The target is small ribosomal subunit protein bS16 from Chloroflexota, possibly a single domain of it: MIKLRLRRTGSKKRPSYRIVVAPSTAPRDGRFLEIVGYYNPLNDPPTVSVKEARLFHWLSVGGQMTDSLKRILKYHGTIERYNLFKSGELTKEDLDVDTDKEGKVAESTETEVSEVEAPEIEMPEVELPTSG

The starting binder is a nanobody, numbered sequentially along its chain: QVQLVESGGGLVQAGGSLRLSCAASGFTLDDYTTWWYRQAPGKEREWVAAILGLIDDTWYADSVKGRFTISRDNAKNTVYLQMNSLKPEDTAVYYCNVRRIVGLSGSESYWGQGTQVTVSA

Co-folded model of the target and the binder:
């Protein structure tokens, strides 16, 4: 089974999260198959970035989101867009488009660069830092 | 209708402790990231601590790490800042702020009015 979840990364003074695809049997801190986005809760305003085509592919083949990821993507509007994609109201050409500008500048044929795993080992694996 | 209210500030001697509260009404806190900021006279507002909604992840500024603890009680719709080992440089007005992502580039944000903390030498 495939899970989509948040993986803590970044520096100790500015931690952030990657949205990753991983086998459900993999340790949270272990190997993952793909990075499909990021979440920076400490930005002002907080930010989410999603590779929609990749995310929707994994969801369509039965990938399961954790509750925290699902809620974040719900407030971002990604869940609604996935439902529109499933219904056919959005197509592949509608995904990953820069909504600030209609230039199609972001979606060339080989723009997906997914290779960054630099500092993921430092962070505790067990969920989150205990706050209470 | 929508409010954040800080409380629990006051005057305390160095080495003492205070617990600040940030209580929300008109909305629920559990989806919001809650921040504590502080601002000393004549200085810029600075971040102190944060706790994520939905996720129990917390972060602290280096100047307060180990002394301050942020926590959330969802049943009371309140976030707390426990401040221990207080120092005169912790003197400031403390503000809570909550933020949540709305859409691709938007957010909801609310600020409290602040509570004064004064730490005497």
């Amino acid at each position: 089974m495939i899970k989509l979840r948040l993986r803590r990364t970044g520096s100790k003074k500015r931690p952030s999260y990657r949205i990753v695809v991983a086998p459900s049997t993999a340790p949270r801190d272990g190997r993952f198959l793909e990075i499909v986005g990021y979440y920076n809760p400490l930005n002002d305003p907080p930010t989410v970035s999603v590779k929609e085509a990749r995310l929707f592919h994994w969801l369509s083949v039965g990938g399961q989101m954790t509750d925290s990821l699902k809620r974040i993507l719900k407030y971002h509007g990604t869940i609604e867009r996935y439902n529109l994609f499933k219904s056919g109201e959005l197509t592949k050409e509608d995904l990953d488009v820069d909504t600030d500008k209609e230039g199609k500048v972001a979606e060339s044929t080989e723009t997906e660069v997914s290779e960054v795993e630099a500092p993921e080992i430092e962070m505790p694996e067990v969920e989150l830092p205990t706050s209470g | 209708q929508v409010q954040l209210v800080e409380s629990g500030g006051g005057l305390v001697q160095a080495g003492g402790s205070l617990r600040l509260s940030c209580a929300a009404s008109g909305f629920t806190l559990d989806d919001y990231t809650t921040w504590w900021y502080r601002q000393a006279p004549g200085k810029e507002r600075e971040w102190v601590a944060a706790i994520l909604g939905l996720i129990d992840d917390t972060w602290y500024a280096d100047s307060v790490k180990g002394r301050f603890t942020i926590s959330r009680d969802n049943a009371k719709n309140t976030v707390y800042l426990q401040m221990n080992s207080l120092k005169p440089e912790d003197t400031a007005v403390y503000y809570c702020n909550v933020r949540r992502i709305v859409g691709l580039s938007g957010s909801e944000s609310y600020w409290g009015q602040g509570t004064q903390v004064t730490v005497s030498a």

The site on the target spans strands bearing Arg8, Tyr17 and Tyr39, loops around Pro15 and from Pro41 to Pro46, and a helical surface that includes Arg71 and Tyr75. All structures here are computer models, and every effect on binding is estimated from them, not measured. The starting nanobody has no reliably modelled position on the target.

The first step changes leucine 104 to tyrosine and serine 105 to arginine in the binder's CDR3, and predicted affinity is higher. Tyr104 hydrogen-bonds to the target's Glu52 and Thr78, lies against His76, Gly77 and Arg81, and forms a main-chain hydrogen bond with His76. Arg105 makes salt bridges with the target's Asp98 and Asp100. A polar ring and a positive charge both suit these partners, though their contributions cannot be separated. This design becomes the current lead.

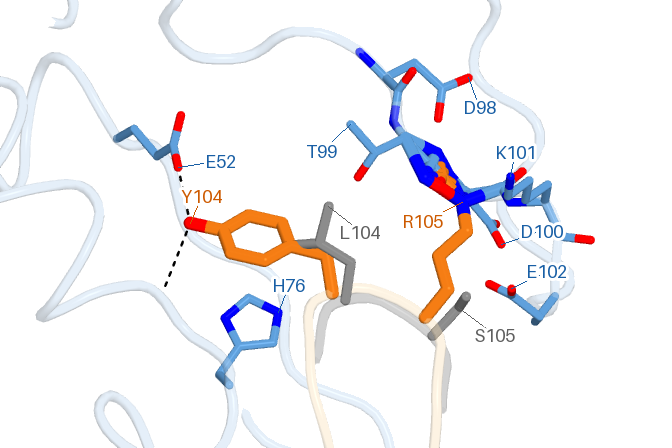
Leucine 104 to tyrosine and serine 105 to arginine near target Glu52, His76 and Asp98, with old side chains gray, new ones orange and target residues blue. Throughout, dashed lines are the polar contacts of just the one model drawn; the text counts only contacts that most of the models share.

Changing aspartate 31 to glutamate in CDR1 and leucine 54 to threonine in CDR2 is expected to reduce affinity. In the lead, Asp31 pairs with the target's Arg71 and hydrogen-bonds to Tyr75, while Leu54 rests on Arg71 and Ile72. The variant has no dependable pose and is dropped. Either the longer acid or the loss of nonpolar bulk could be responsible.

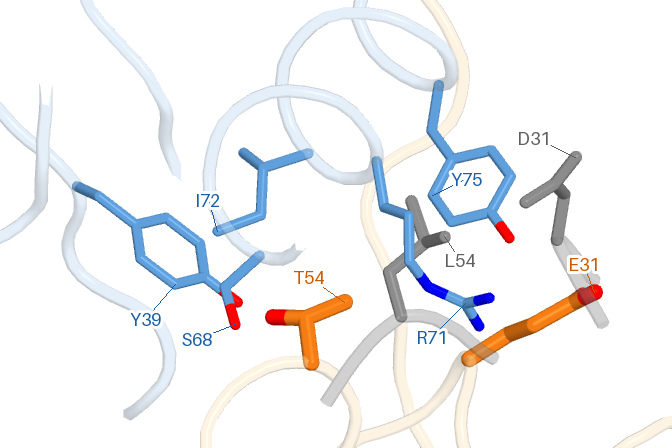
Aspartate 31 to glutamate and leucine 54 to threonine beside target Arg71, Ile72 and Tyr75.

Aspartate 57 to glutamate, in CDR2, scores above the current lead and is kept. The longer side chain retains a hydrogen bond to the target's Tyr17 and adds packing against it, although the salt bridge to Arg8 is absent from this model. The binder also shifts, bringing its Leu54 against the target's Tyr75, so the benefit may be partly indirect.

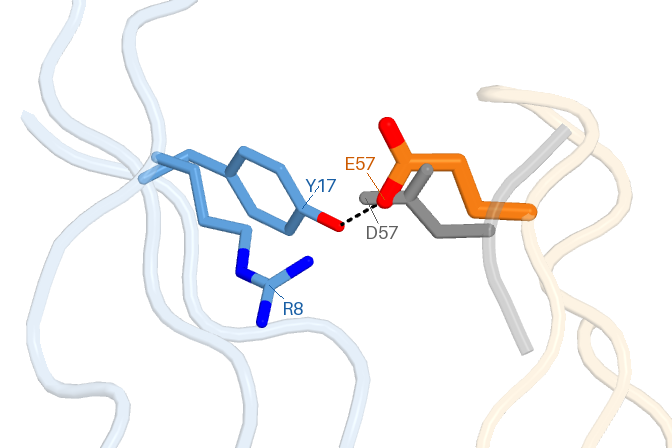
Aspartate 57 to glutamate with target Arg8 and Tyr17.

With glycine 103 changed to serine in CDR3, predicted affinity is much lower. Gly103 makes a main-chain hydrogen bond with the target's Tyr75, whereas the serine variant cannot be placed with confidence. The loop may need a backbone conformation, or a closeness of approach, that only glycine allows.

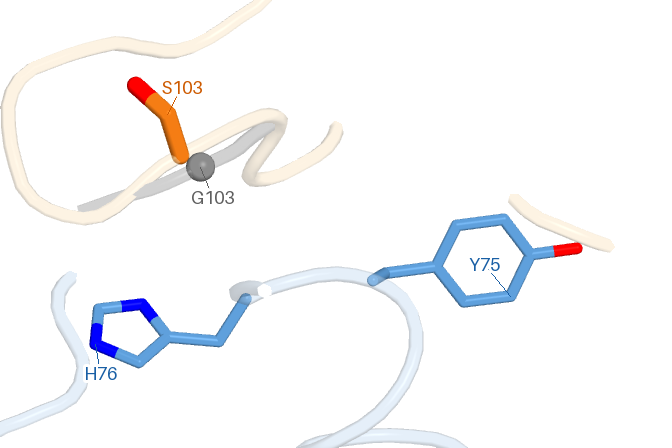
Glycine 103 to serine next to target Tyr75 and His76.

Arginine 100 to glycine, also in CDR3, is expected to give a far weaker binder. Arg100 hydrogen-bonds to the target's Tyr75 and lies against it. Glycine offers neither interaction and may loosen the loop, and no convincing pose remains.

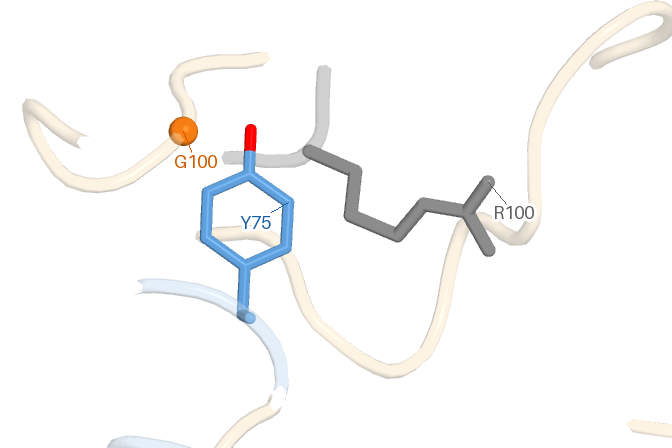
Arginine 100 to glycine beside target Tyr75.

The neighbouring substitution, arginine 99 to histidine, scores below the current lead. Arg99 forms a salt bridge with the target's Asp44 and packs against Pro46. Histidine, shorter and mostly uncharged, keeps only the proline contact, which suggests that reach and charge matter here. The lead retains all three of these CDR3 residues.

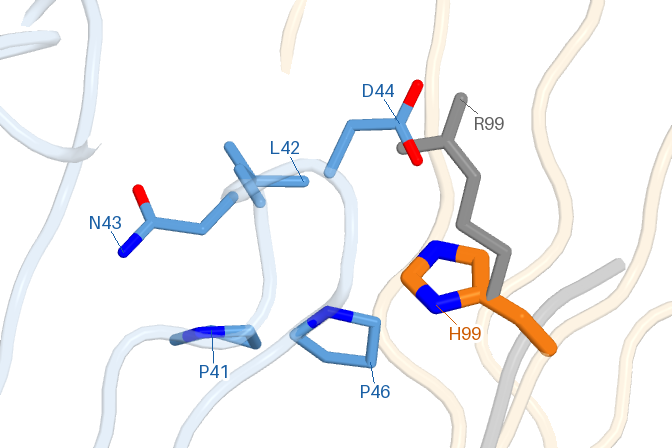
Arginine 99 to histidine at the target loop carrying Asp44 and Pro46.

Threonine 33 to aspartate, in CDR1, is expected to enhance affinity and is carried forward. Both residues only graze the target's Tyr39 and Pro41, so local contacts do not explain the result. The binder does settle differently, with its Asp56 gaining a salt bridge to the target's Arg71, and this may contribute.

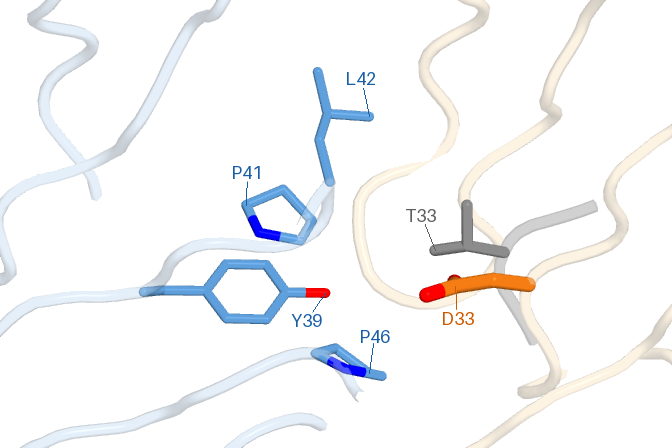
Threonine 33 to aspartate near target Tyr39, Pro41, Leu42 and Pro46.

When aspartate 31 goes to glycine and leucine 52 to lysine, in CDR1 and CDR2 respectively, predicted affinity is far lower. Glycine cannot reproduce the bonds from Asp31 to the target's Arg71 and Tyr75. Lysine puts a charge where Leu52 meets the nonpolar Pro41 and Leu42 of the target. Either could account for the loss of a defined pose, and the pair is discarded.

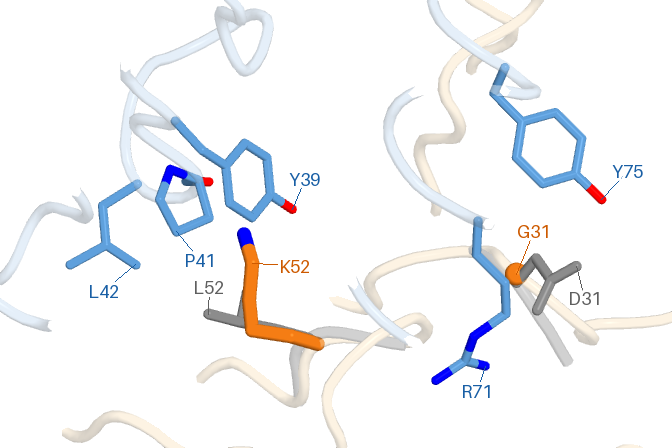
Aspartate 31 to glycine and leucine 52 to lysine, laid onto the earlier pose, with target Pro41, Leu42, Arg71 and Tyr75.

Tyrosine 32 to threonine, in CDR1, leaves predicted affinity essentially unchanged. Neither side chain touches the target consistently. A shift in pose lets the binder's Asp33 hydrogen-bond to Tyr39 and its Trp35 meet Pro15 and Pro41, at the cost of contacts with Leu42 and Arg71. Tyr32 stays.

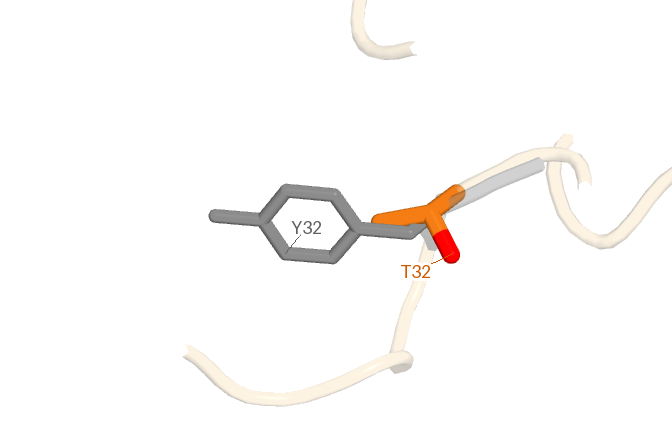
Tyrosine 32 to threonine, with no target residue close enough to be drawn.

Serine 107 to glycine, in CDR3, is expected to make a stronger binder, which becomes the current lead. Ser107 sits against the target's Pro45, and glycine only brushes it. Elsewhere the same contacts are exchanged as in the previous step, where they brought no gain, so they are an insufficient explanation. Removing the side chain may let the loop settle more easily.

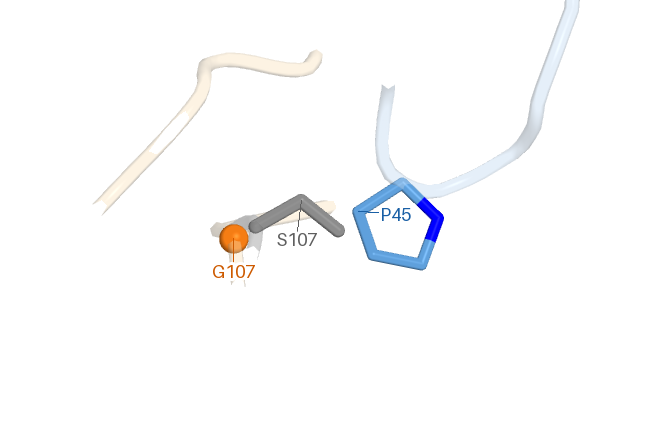
Serine 107 to glycine by target Pro45, with the old binder laid onto the new pose.

Asparagine 97 to glutamate, at the base of CDR3, scores far below the current lead and is rejected. Asn97 makes only slight contact with the target's Asp44, yet the variant has no trustworthy pose. Repulsion between two nearby carboxylates is a plausible cause.

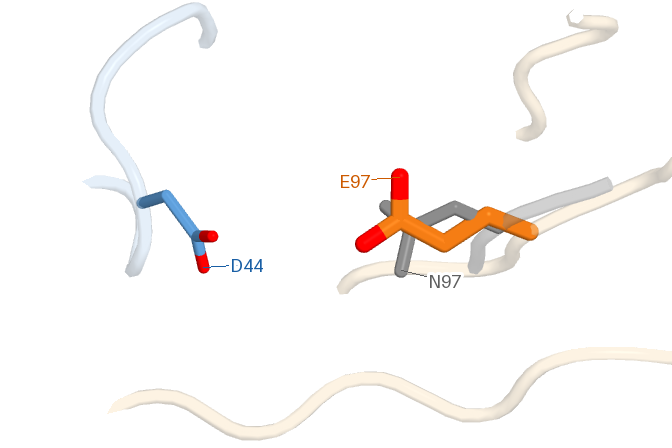
Asparagine 97 to glutamate near target Asp44.

For aspartate 56 to histidine, in CDR2, predicted affinity is about the same. The salt bridge to the target's Arg71 becomes a hydrogen bond, and the binder's Tyr104 gains contact with Glu102. A neutral polar partner apparently serves Arg71 adequately, but the lead keeps Asp56.

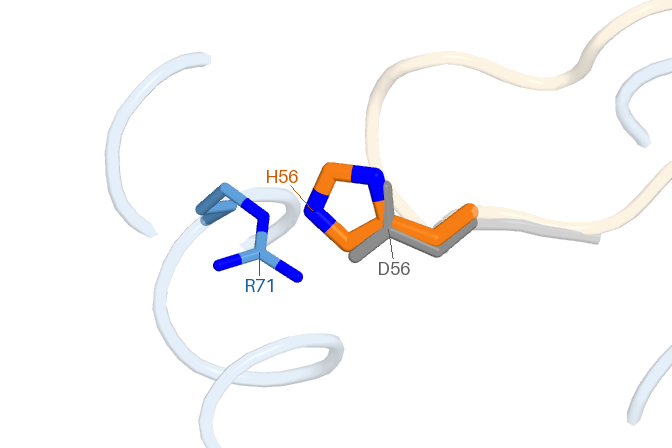
Aspartate 56 to histidine with target Arg71.

Combining glutamate 57 to leucine with tyrosine 104 to threonine is expected to reduce affinity sharply. In the current lead, Glu57 bonds to both Arg8 and Tyr17 of the target, which leucine cannot do. Threonine is probably too short to span the surface from Glu52 to Arg81 that Tyr104 covers. The variant cannot be positioned reliably and is set aside, with neither substitution singled out.

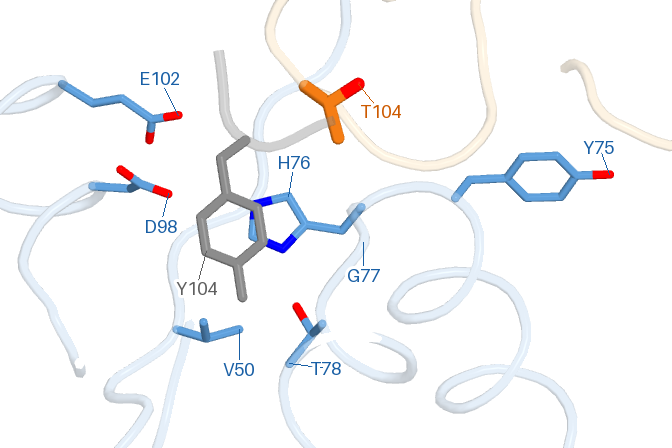
Tyrosine 104 to threonine, laid onto the earlier pose, near target His76, Gly77 and Thr78.

Tryptophan 35 to leucine, in CDR1, yields what is expected to be a weaker binder. The indole covers the target's Pro15, Pro41 and Leu42, while leucine reaches only Leu42. Nonpolar character alone seems insufficient without the broad ring, and Trp35 is retained.

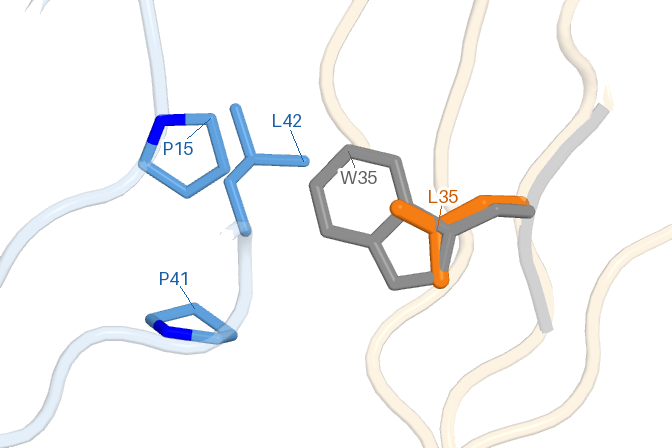
Tryptophan 35 to leucine against target Pro15, Pro41 and Leu42.

Aspartate 56 to tyrosine together with tryptophan 59 to arginine, both in CDR2, scores far below the current lead. Tyr56 trades the salt bridge with the target's Arg71 for a hydrogen bond and packing. Arg59 keeps a hydrogen bond to Tyr17, but gives up the tryptophan's packing on Arg8, Lys12, Arg14, Pro15 and Tyr17, and places a positive charge near Arg8. The binder shifts and loses further nonpolar contacts. Since position 56 tolerates histidine, Arg59 is the likelier cause, though it is not tested alone.

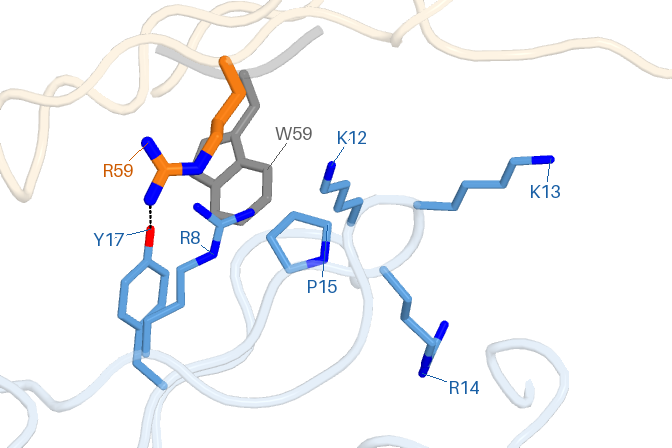
Tryptophan 59 to arginine among target Arg8, Lys12, Arg14, Pro15 and Tyr17.

The best design overall carries Asp33, Glu57, Tyr104, Arg105 and Gly107. It has a confidently modelled interface and far higher predicted affinity than the start: QVQLVESGGGLVQAGGSLRLSCAASGFTLDDYDTWWYRQAPGKEREWVAAILGLIDETWYADSVKGRFTISRDNAKNTVYLQMNSLKPEDTAVYYCNVRRIVGYRGGESYWGQGTQVTVSA

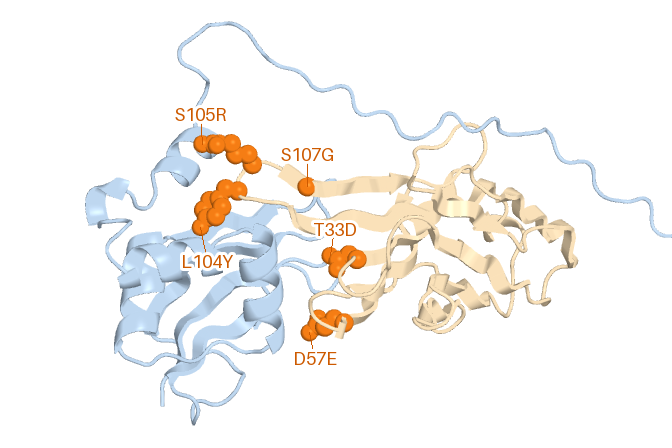
The final complex, with the target pale blue, the binder pale orange and side chains that differ from the start as orange spheres.

Against this target, the predictions favor broad aromatic side chains at binder positions 35 and 59, over the prolines and the basic loop, and a polar ring at 104 near Glu52 and Thr78. Nonpolar residues at 52, 54, 55 and 101 cover the surface around Tyr39, Pro41 and Ile72. Charges are best matched locally, with glutamate at 57 for Arg8 and Tyr17, aspartate or histidine at 56 for Arg71, and arginines at 99 and 105 for Asp44 and Asp98. The target's Tyr75 is held by the binder's Asp31, Arg100 and the backbone of Gly103, while aspartate at 33 and glycine at 107 are also preferred. The models argue against adding a side chain at 103, shortening those at 35, 99 or 100, placing an acid near Asp44 and, less certainly, placing a positive charge near Arg8.